Sequence changes in a nanobody against a Mesorhizobium redoxin domain-containing protein

The target, a redoxin domain-containing protein from Mesorhizobium: MTPFEECSAAAGAANAPANAKWIAEGELTTSEQAKSINRRFWAAVRNQDWGTALSAVQEGAALMPGDINYRLAHAHLLLHRMKDMRTGLPVMRQLVRDAIERNSEHWMLATLDQLFGPAHDHSHFPSPERFALGNELAEKLLALNPQHGDGRKFRTYPAVARYYHESGNQDRAIELVEIALKSLDSPEPMLDELKQHLLPNLVQALANYKGEKVCYGNLCAAPQTNLFKPNPQRGPRRKHKYER

The starting nanobody, numbered sequentially along the chain: QVQLVESGGGSVQAGGSLRLSCAASGQTDSIRLMGWFRQAPGKEREGVAALNVGTFDLYYADSVKGRFTVSLDNAKNTVYLQMNSLKPEDTALYYCAASLVDSKDPLKPKVYLYWGQGTQVTVSA

The two are predicted to dock like this:
């Protein structure tokens, strides 16, 4: 065993100060472990090896419990890729509880996206539980007082509006999207490119929820029954015979 | 506001590999898509690869499928493009881009709001 004189309890478990000569043989710093986990995760995603991807994100969640990205990936793999509702529902319930307990707008929005986000397939999720969890998140998100002109307002109100739309409360969904649209006229400076980037989805959502053509300035949208769902492209599959 | 800085460009011979990095900073929590684009002299900027941060869906141009891999640090601060089996046709200025909205067409430049300054990749025959 090489000397650990520069490794202290204050520097963390197995980690040493940046200039330390020695880390215990075979040990990595937390940052190095996370990078290794992330590389395994994305390689597994590229190869559609969901079992390996799941193992990587569980390691990541254990290593860094404050990093929502591992928690989101864990829930996503179980619910949307592997469609394992038996294991995935308890994981999702706990994520909702933790997001609310943290009182974190970011955690609650990301979690709500797993339940109601337009890019996810929700058809496997039991409806009563999906809407019950959505209600808890929506109530807490609206209780937060989003600031004008930041990106969170443009995420929060449309995200909560989608929950209300799917639960049958069209008036509330319309109201929230209209608030998001009006925030684009905030007295804070906002680049025209930013407004033009955000407007199409808001105007389309409003048209869909109203069931009629909506215009906001020169941008108009007609109602659609299917907003969008990008088709994923698969990553490289060089050695299929070695995946198992 | 999101800032993007690319690195890792350079010169290699055909058949070689390079790994590009794009460091994101600012309000990165709002990012929905990260993409790699390229522009060769006299040509239009074209999509190379992209990923959806929330769904982990990956997108590749047909010309790079099987050779290029996009990935993201779990903190969403750095996106990577691993480029293998490089060809002279891959020579271009490569850009990282970010979008705050989901899209059906994540390889289209118009989807993206934030852009890096670019990093040059040169592949000699």
């Amino acid at each position: 065993m090489t000397p650990f004189e520069e490794c202290s309890a204050a520097a963390g478990a197995a980690n040493a100060p940046a200039n330390a000569k020695w880390i215990a043989e075979g040990e990595l710093t937390t940052s190095e472990q996370a990078k290794s986990i992330n590389r395994r995760f994305w390689a597994a995603v590229r190869n559609q090896d969901w079992g390996t991807a799941l193992s990587a994100v569980q390691e990541g969640a254990a290593l860094m419990p404050g990093d929502i990205n591992y928690r989101l990936a864990h829930a996503h793999l179980l619910l949307h890729r592997m469609k394992d509702m038996r294991t995935g529902l308890p994981v999702m319930r706990q994520l909702v509880r933790d997001a609310i307990e943290r009182n974190s707008e970011h955690w609650m929005l990301a979690t709500l996206d797993q339940l109601f986000g337009p890019a996810h397939d929700h058809s496997h999720f039991p409806s009563p539980e999906r809407f019950a969890l959505g209600n808890e998140l929506a109530e807490k998100l609206l209780a937060l007082n989003p600031q004008h002109g930041d990106g969170r307002k443009f995420r929060t109100y449309p995200a909560v509006a989608r929950y209300y739309h799917e639960s049958g409360n069209q008036d509330r969904a319309i109201e929230l999207v209209e608030i998001a649209l009006k925030s684009l006229d905030s007295p804070e400076p906002m680049l025209d490119e930013l407004k033009q980037h955000l407007l199409p989805n808001l105007v389309q959502a409003l048209a869909n929820y109203k069931g009629e053509k909506v215009c906001y300035g020169n941008l108009c949208a007609a109602p659609q029954t299917n907003l969008f769902k990008p088709n994923p492209q698969r990553g490289p599959r060089r050695k299929h015979k070695y995946e198992r | 506001q999101v800032q993007l800085v690319e690195s890792g460009g350079g010169s290699v011979q055909a058949g070689g590999s390079l790994r590009l990095s794009c460091a994101a900073s600012g309000q990165t929590d709002s990012i929905r898509l990260m993409g790699w684009f390229r522009q060769a002299p006299g040509k239009e900027r074209e999509g190379v690869a992209a990923l959806n941060v929330g769904t982990f869906d990956l997108y590749y141009a047909d010309s790079v499928k099987g050779r290029f891999t996009v990935s993201l640090d779990n903190a969403k601060n750095t996106v990577y493009l691993q480029m293998n089996s490089l060809k002279p046709e891959d020579t271009a200025l490569y850009y990282c881009a970010a979008s705050l909205v989901d899209s059906k067409d994540p390889l289209k430049p118009k989807v993206y709001l934030y852009w890096g300054q670019g990093t040059q990749v040169t592949v000699s025959a």

All structures and changes in binding described here were predicted, and none was measured.

1. The change p.Pro106Ala in CDR3 made the modelled interaction much weaker. Neither residue held a steady contact with the target, but the nanobody shifted, losing the hydrogen bonds from its Asp29 to target Arg155 and from its Asn74 to target Asn38. Proline restricts the backbone, so it may have supported the interface indirectly by shaping the loop.

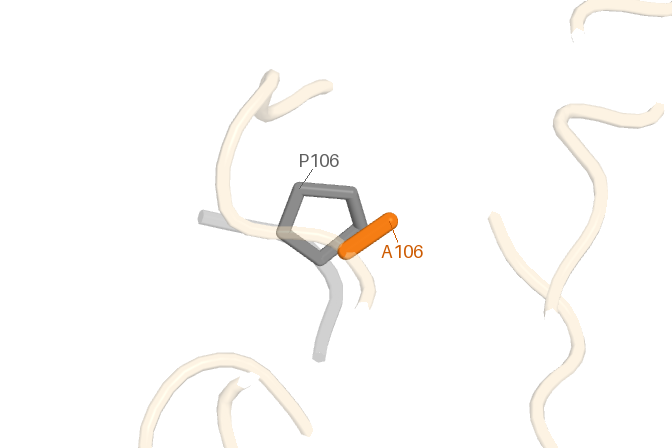
The site of p.Pro106Ala, with the old side chain gray and the new one orange; target residues, blue in other close-ups, are too distant to appear. Here and below, any dashes link polar atoms that lie close in one sampled model; only those that persist from model to model count as bonds in the text.

2. Combining p.Leu58Glu in CDR2 with p.Val101Pro in CDR3 gave a far poorer predicted binder. Leu58 had rested against target Trp42, and Val101 against target His197 and Asn201. The design could not be placed reliably on the target. A charge beside the aromatic ring or a newly constrained CDR3 backbone could each have been responsible.

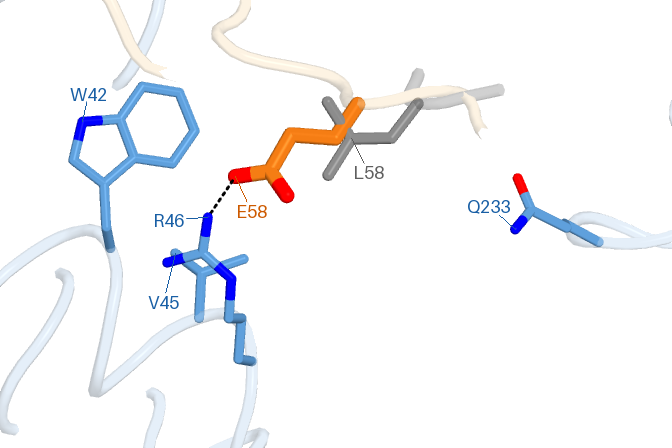
The change p.Leu58Glu beside target Trp42, Val45 and Arg46.

3. With p.Arg32Ser in CDR1, the nanobody was predicted to bind much worse. Arg32 had formed a salt bridge with target Asp113, which short, neutral serine cannot reproduce. No trustworthy complex emerged, suggesting that this charge pair was an important anchor.

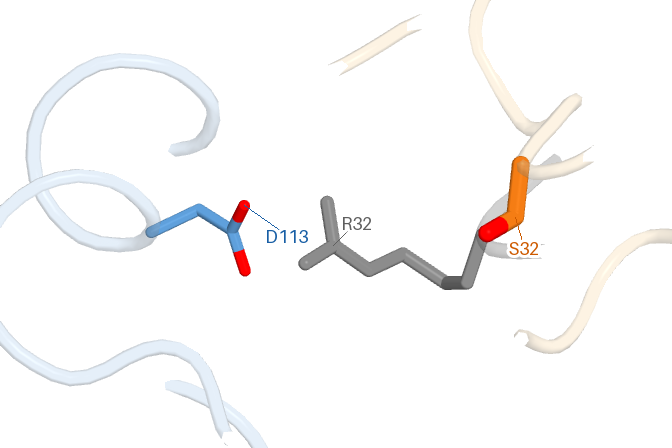
The change p.Arg32Ser with target Asp113.

4. The pair p.Asp57Trp in CDR2 and p.Leu100Phe in CDR3 was predicted to be strongly deleterious. Asp57 had made a salt bridge with target Arg81, while Leu100 lay against target His197 and Leu198, with a backbone hydrogen bond to the histidine. The new binding geometry was uncertain, and the effects of lost charge and added bulk could not be separated.

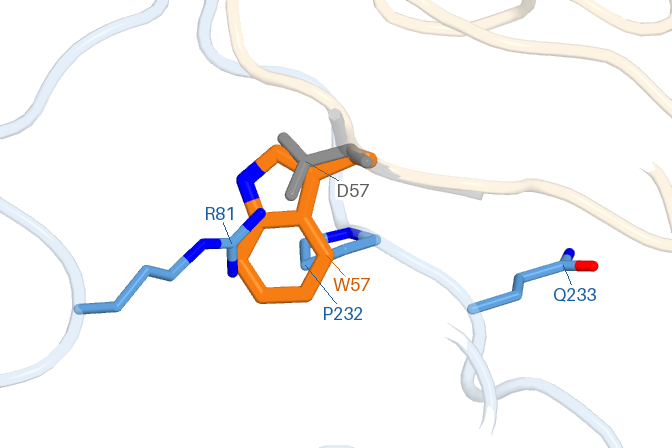
The change p.Asp57Trp, overlaid on the parent pose, with target Arg81 and Pro232.

5. On its own, p.Leu58Gln greatly weakened the modelled interaction, leaving no dependable binding mode. Glutamine is close to leucine in size but polar, so it probably made a poorer partner for the ring of target Trp42.

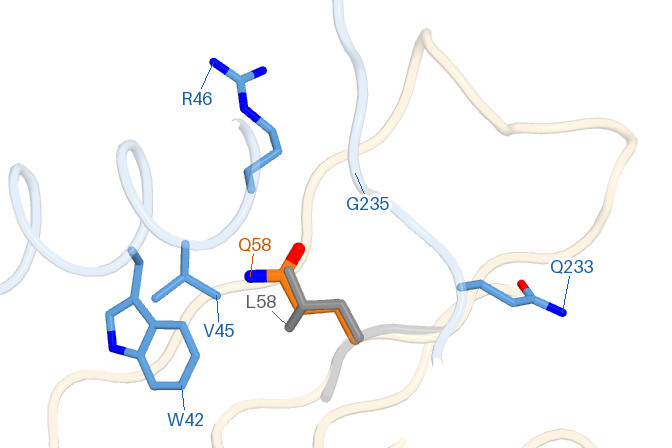
The change p.Leu58Gln, overlaid on the parent pose, near target Trp42, Val45 and Arg46.

6. Together, p.Asp29Tyr and p.Ser30Asp in CDR1 produced a better predicted binder, which became the parent sequence. Tyr29 kept the packing against target His106 but lost Asp29's backbone hydrogen bond to target Arg155. Where Ser30 had only grazed that arginine, Asp30 packed against it and formed a salt bridge. The nanobody also shifted, and its Leu100 lost contact with target Leu198. Moving the negative charge along by one residue plausibly helped, although neither change was tested alone.

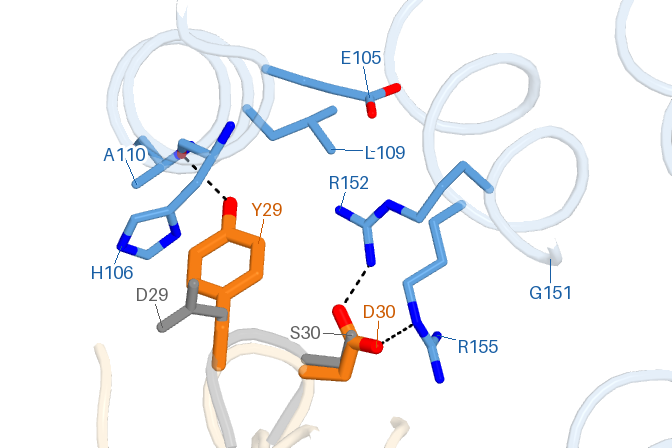
The changes p.Asp29Tyr and p.Ser30Asp with target His106, Arg152 and Arg155.

7. Reversing a CDR3 charge with p.Asp105Arg was predicted to be highly deleterious relative to the new parent. Neither side chain touched the target consistently. The pose moved and binder Leu72 lost its backbone hydrogen bond to target Asn38, but the contacts did not explain so large an effect.

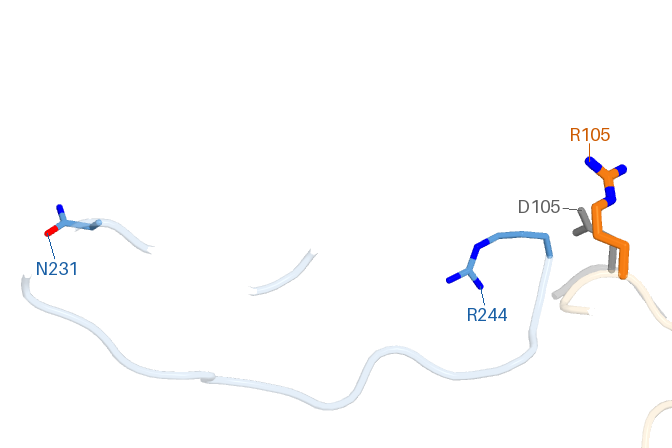
The change p.Asp105Arg with target Asn231 and Arg244.

8. A design carrying p.Phe56Met in CDR2 and p.Val111His in CDR3 was predicted to bind far worse. Phe56 had nestled among the target's helical residues Phe41, Trp42, Val45, Ala73 and His76, whereas Val111 only brushed target His197. No reliable pose was found. Removing a rigid ring from that largely hydrophobic pocket seemed the likelier cause, though it was not isolated.

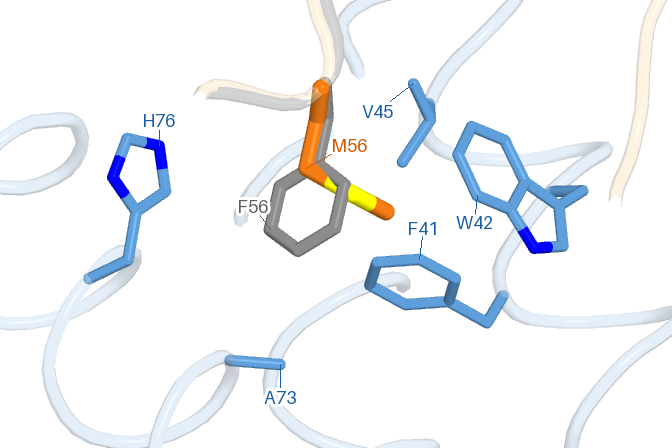
The change p.Phe56Met, overlaid on the parent pose, among target Phe41, Trp42, Val45, Ala73 and His76.

9. After p.Asn52His in CDR2, the modelled interaction got stronger. Asn52 had scarcely reached Ala119 in a target loop, while histidine packed against it, perhaps filling a small gap with its ring. This design, retaining Tyr29 and Asp30, became the parent sequence.

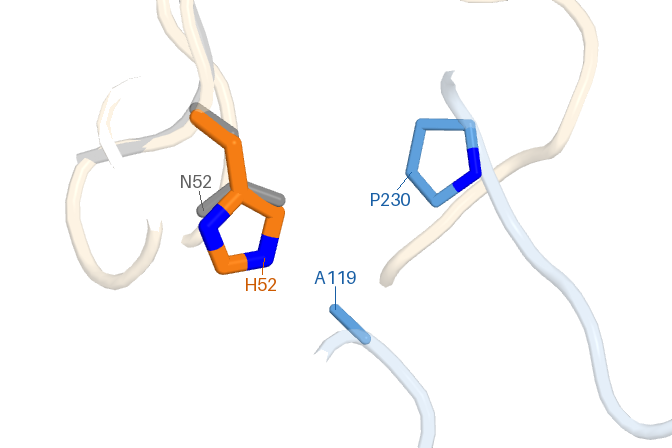
The change p.Asn52His with target Ala119 and Pro230.

10. Introducing p.Tyr29Phe with p.Asp30Ser gave a poorer predicted binder. In a shifted pose, Phe29 still lay against target His106 and also reached target Arg155. In the parent, however, Asp30 had formed salt bridges with target Arg152 and Arg155, and serine offered only a hydrogen bond to Arg155. This again pointed to the charge at position 30, though loss of the tyrosine hydroxyl may have contributed.

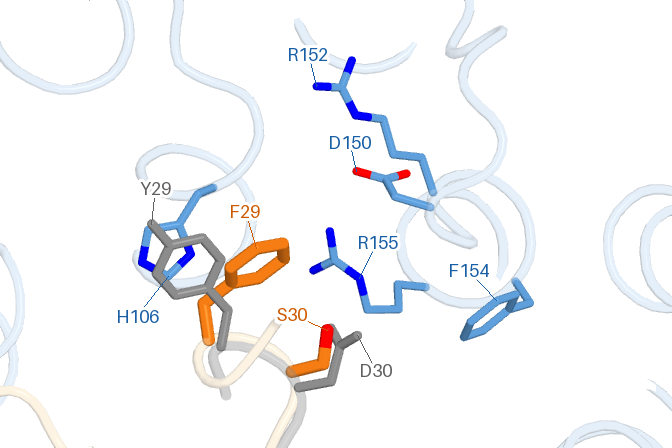
The changes p.Tyr29Phe and p.Asp30Ser near target His106, Arg152 and Arg155.

11. Tried on the current parent, p.Leu58Gln was predicted to be deleterious, though less severely than in design 5. Here Leu58 had leaned on target Arg46, and glutamine made only glancing contact with target Trp42 and Val45. Both results fitted a preference for nonpolar packing, which the hydrocarbon part of an arginine can also provide.

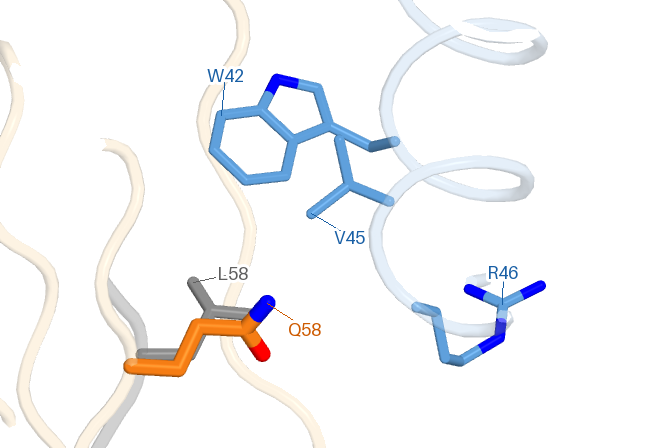
The change p.Leu58Gln with target Trp42, Val45 and Arg46.

12. With p.Leu58Tyr in CDR2 and p.Ser99Gln in CDR3, the modelled interaction became far weaker, and the nanobody's placement was uncertain. Leu58 had contacted target Arg46, and Ser99 had hydrogen-bonded to target His197. Both replacements were larger, so either might have crowded its site.

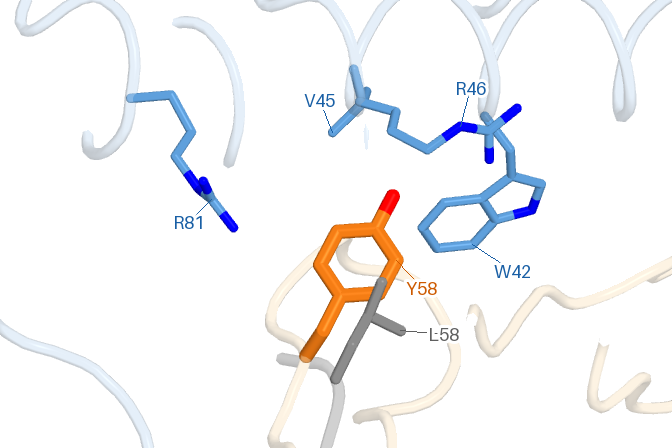
The change p.Leu58Tyr near target Trp42, Val45, Arg46 and Arg81.

13. Pairing p.Leu58Tyr with p.Ser103Asn in CDR3 also yielded a much poorer predicted binder without a convincing pose. Ser103 had no lasting target contact, so suspicion fell on the bulky tyrosine beside target Arg46, although an effect on CDR3 shape remained possible.

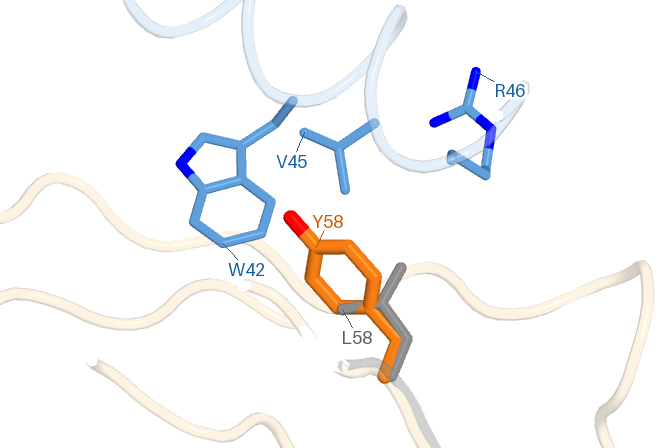
The change p.Leu58Tyr, overlaid on the parent pose, with target Trp42, Val45 and Arg46.

14. The CDR2 change p.Thr55Leu was predicted to be strongly deleterious. Thr55 had fitted against target His76, Ala119 and His120, with backbone hydrogen bonds to target His76 and Arg81. The new complex was too uncertain to interpret, but the larger leucine may have kept the backbone from approaching so closely.

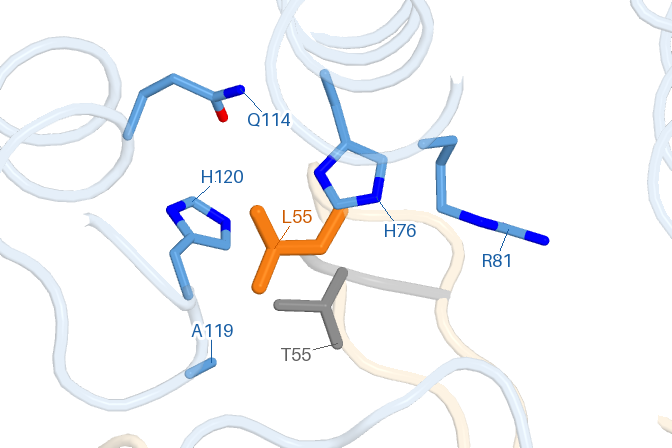
The change p.Thr55Leu among target His76, Arg81, Ala119 and His120.

15. With p.Asp57Tyr in CDR2, the design was predicted to bind much worse. Tyrosine traded the salt bridge to target Arg81 for packing against that residue and target Pro232. The nanobody moved, rearranging its framework contacts with target Asn38, Asn69 and Tyr70. Aromatic bulk apparently could not replace the charge, consistent with the tryptophan in design 4.

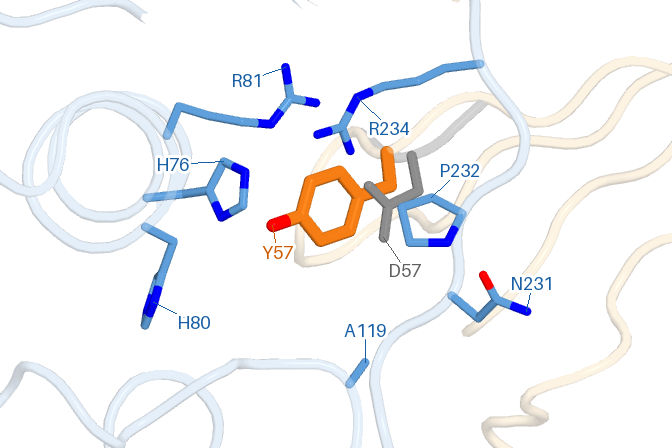
The change p.Asp57Tyr with target His76, Arg81 and Pro232.

16. The change p.Gly54Arg in CDR2 was predicted to be roughly neutral, and the parent sequence was kept. Glycine had lain at the edge of contact with target His76 and His120, while arginine reached the target's Leu72. Meanwhile, binder Asp30 lost its salt bridge to target Arg152 and its backbone hydrogen bond to target Arg155, so gains and losses may have cancelled.

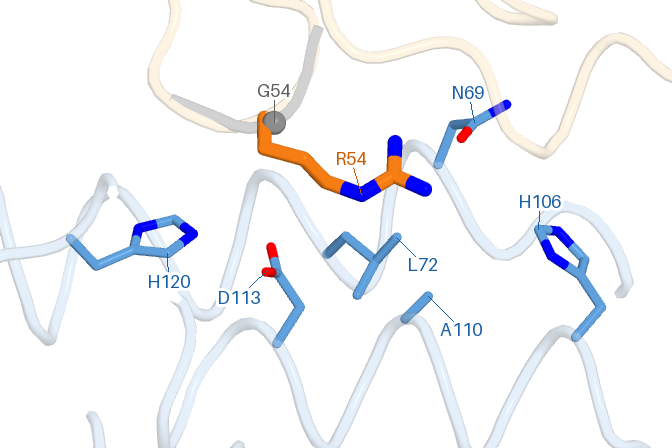
The change p.Gly54Arg near target Leu72, Asp113 and His120.

The best overall was design 9, which carried p.Asp29Tyr, p.Ser30Asp and p.Asn52His. Its interface was modelled with confidence, and it was predicted to bind far better than the starting nanobody.

Its sequence: QVQLVESGGGSVQAGGSLRLSCAASGQTYDIRLMGWFRQAPGKEREGVAALHVGTFDLYYADSVKGRFTVSLDNAKNTVYLQMNSLKPEDTALYYCAASLVDSKDPLKPKVYLYWGQGTQVTVSA

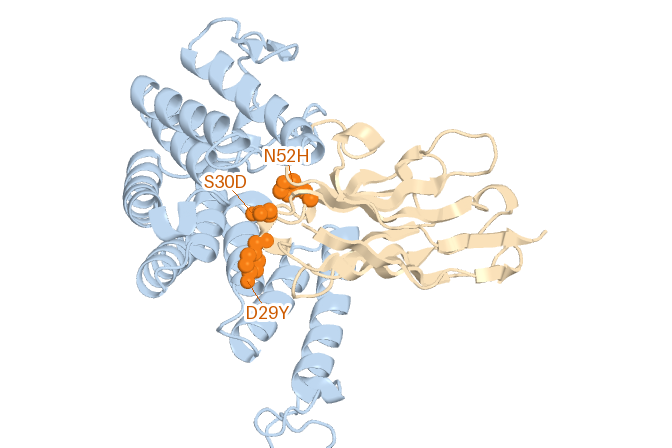
The whole final complex, with the target pale blue, the nanobody pale orange and side chains that differ from the start as orange spheres.

For this target, the predictions favored a closely fitted CDR2: aromatic Phe56 in the pocket around target Trp42, small Thr55 by target His76, His52 against target Ala119, and aliphatic Leu58 near target Trp42 and Arg46. They also favored complementary charges, with binder Arg32 facing target Asp113, binder Asp57 facing target Arg81, and binder Asp30 facing target Arg152 and Arg155. The benefit of Asp30 was seen only alongside Tyr29, which lay against target His106. Binder Ser99, Leu100, Val101 and Leu113 supplied hydrogen bonds and nonpolar packing around target His197, while framework residues between 69 and 76 met the target around Trp42 and Asn69, though neither group was probed by single changes.

The predictions argued against removing those salt bridges, making position 58 polar or enlarging position 55. They also favored keeping binder Asp105 and Pro106, where changes were costly even without a steady target contact.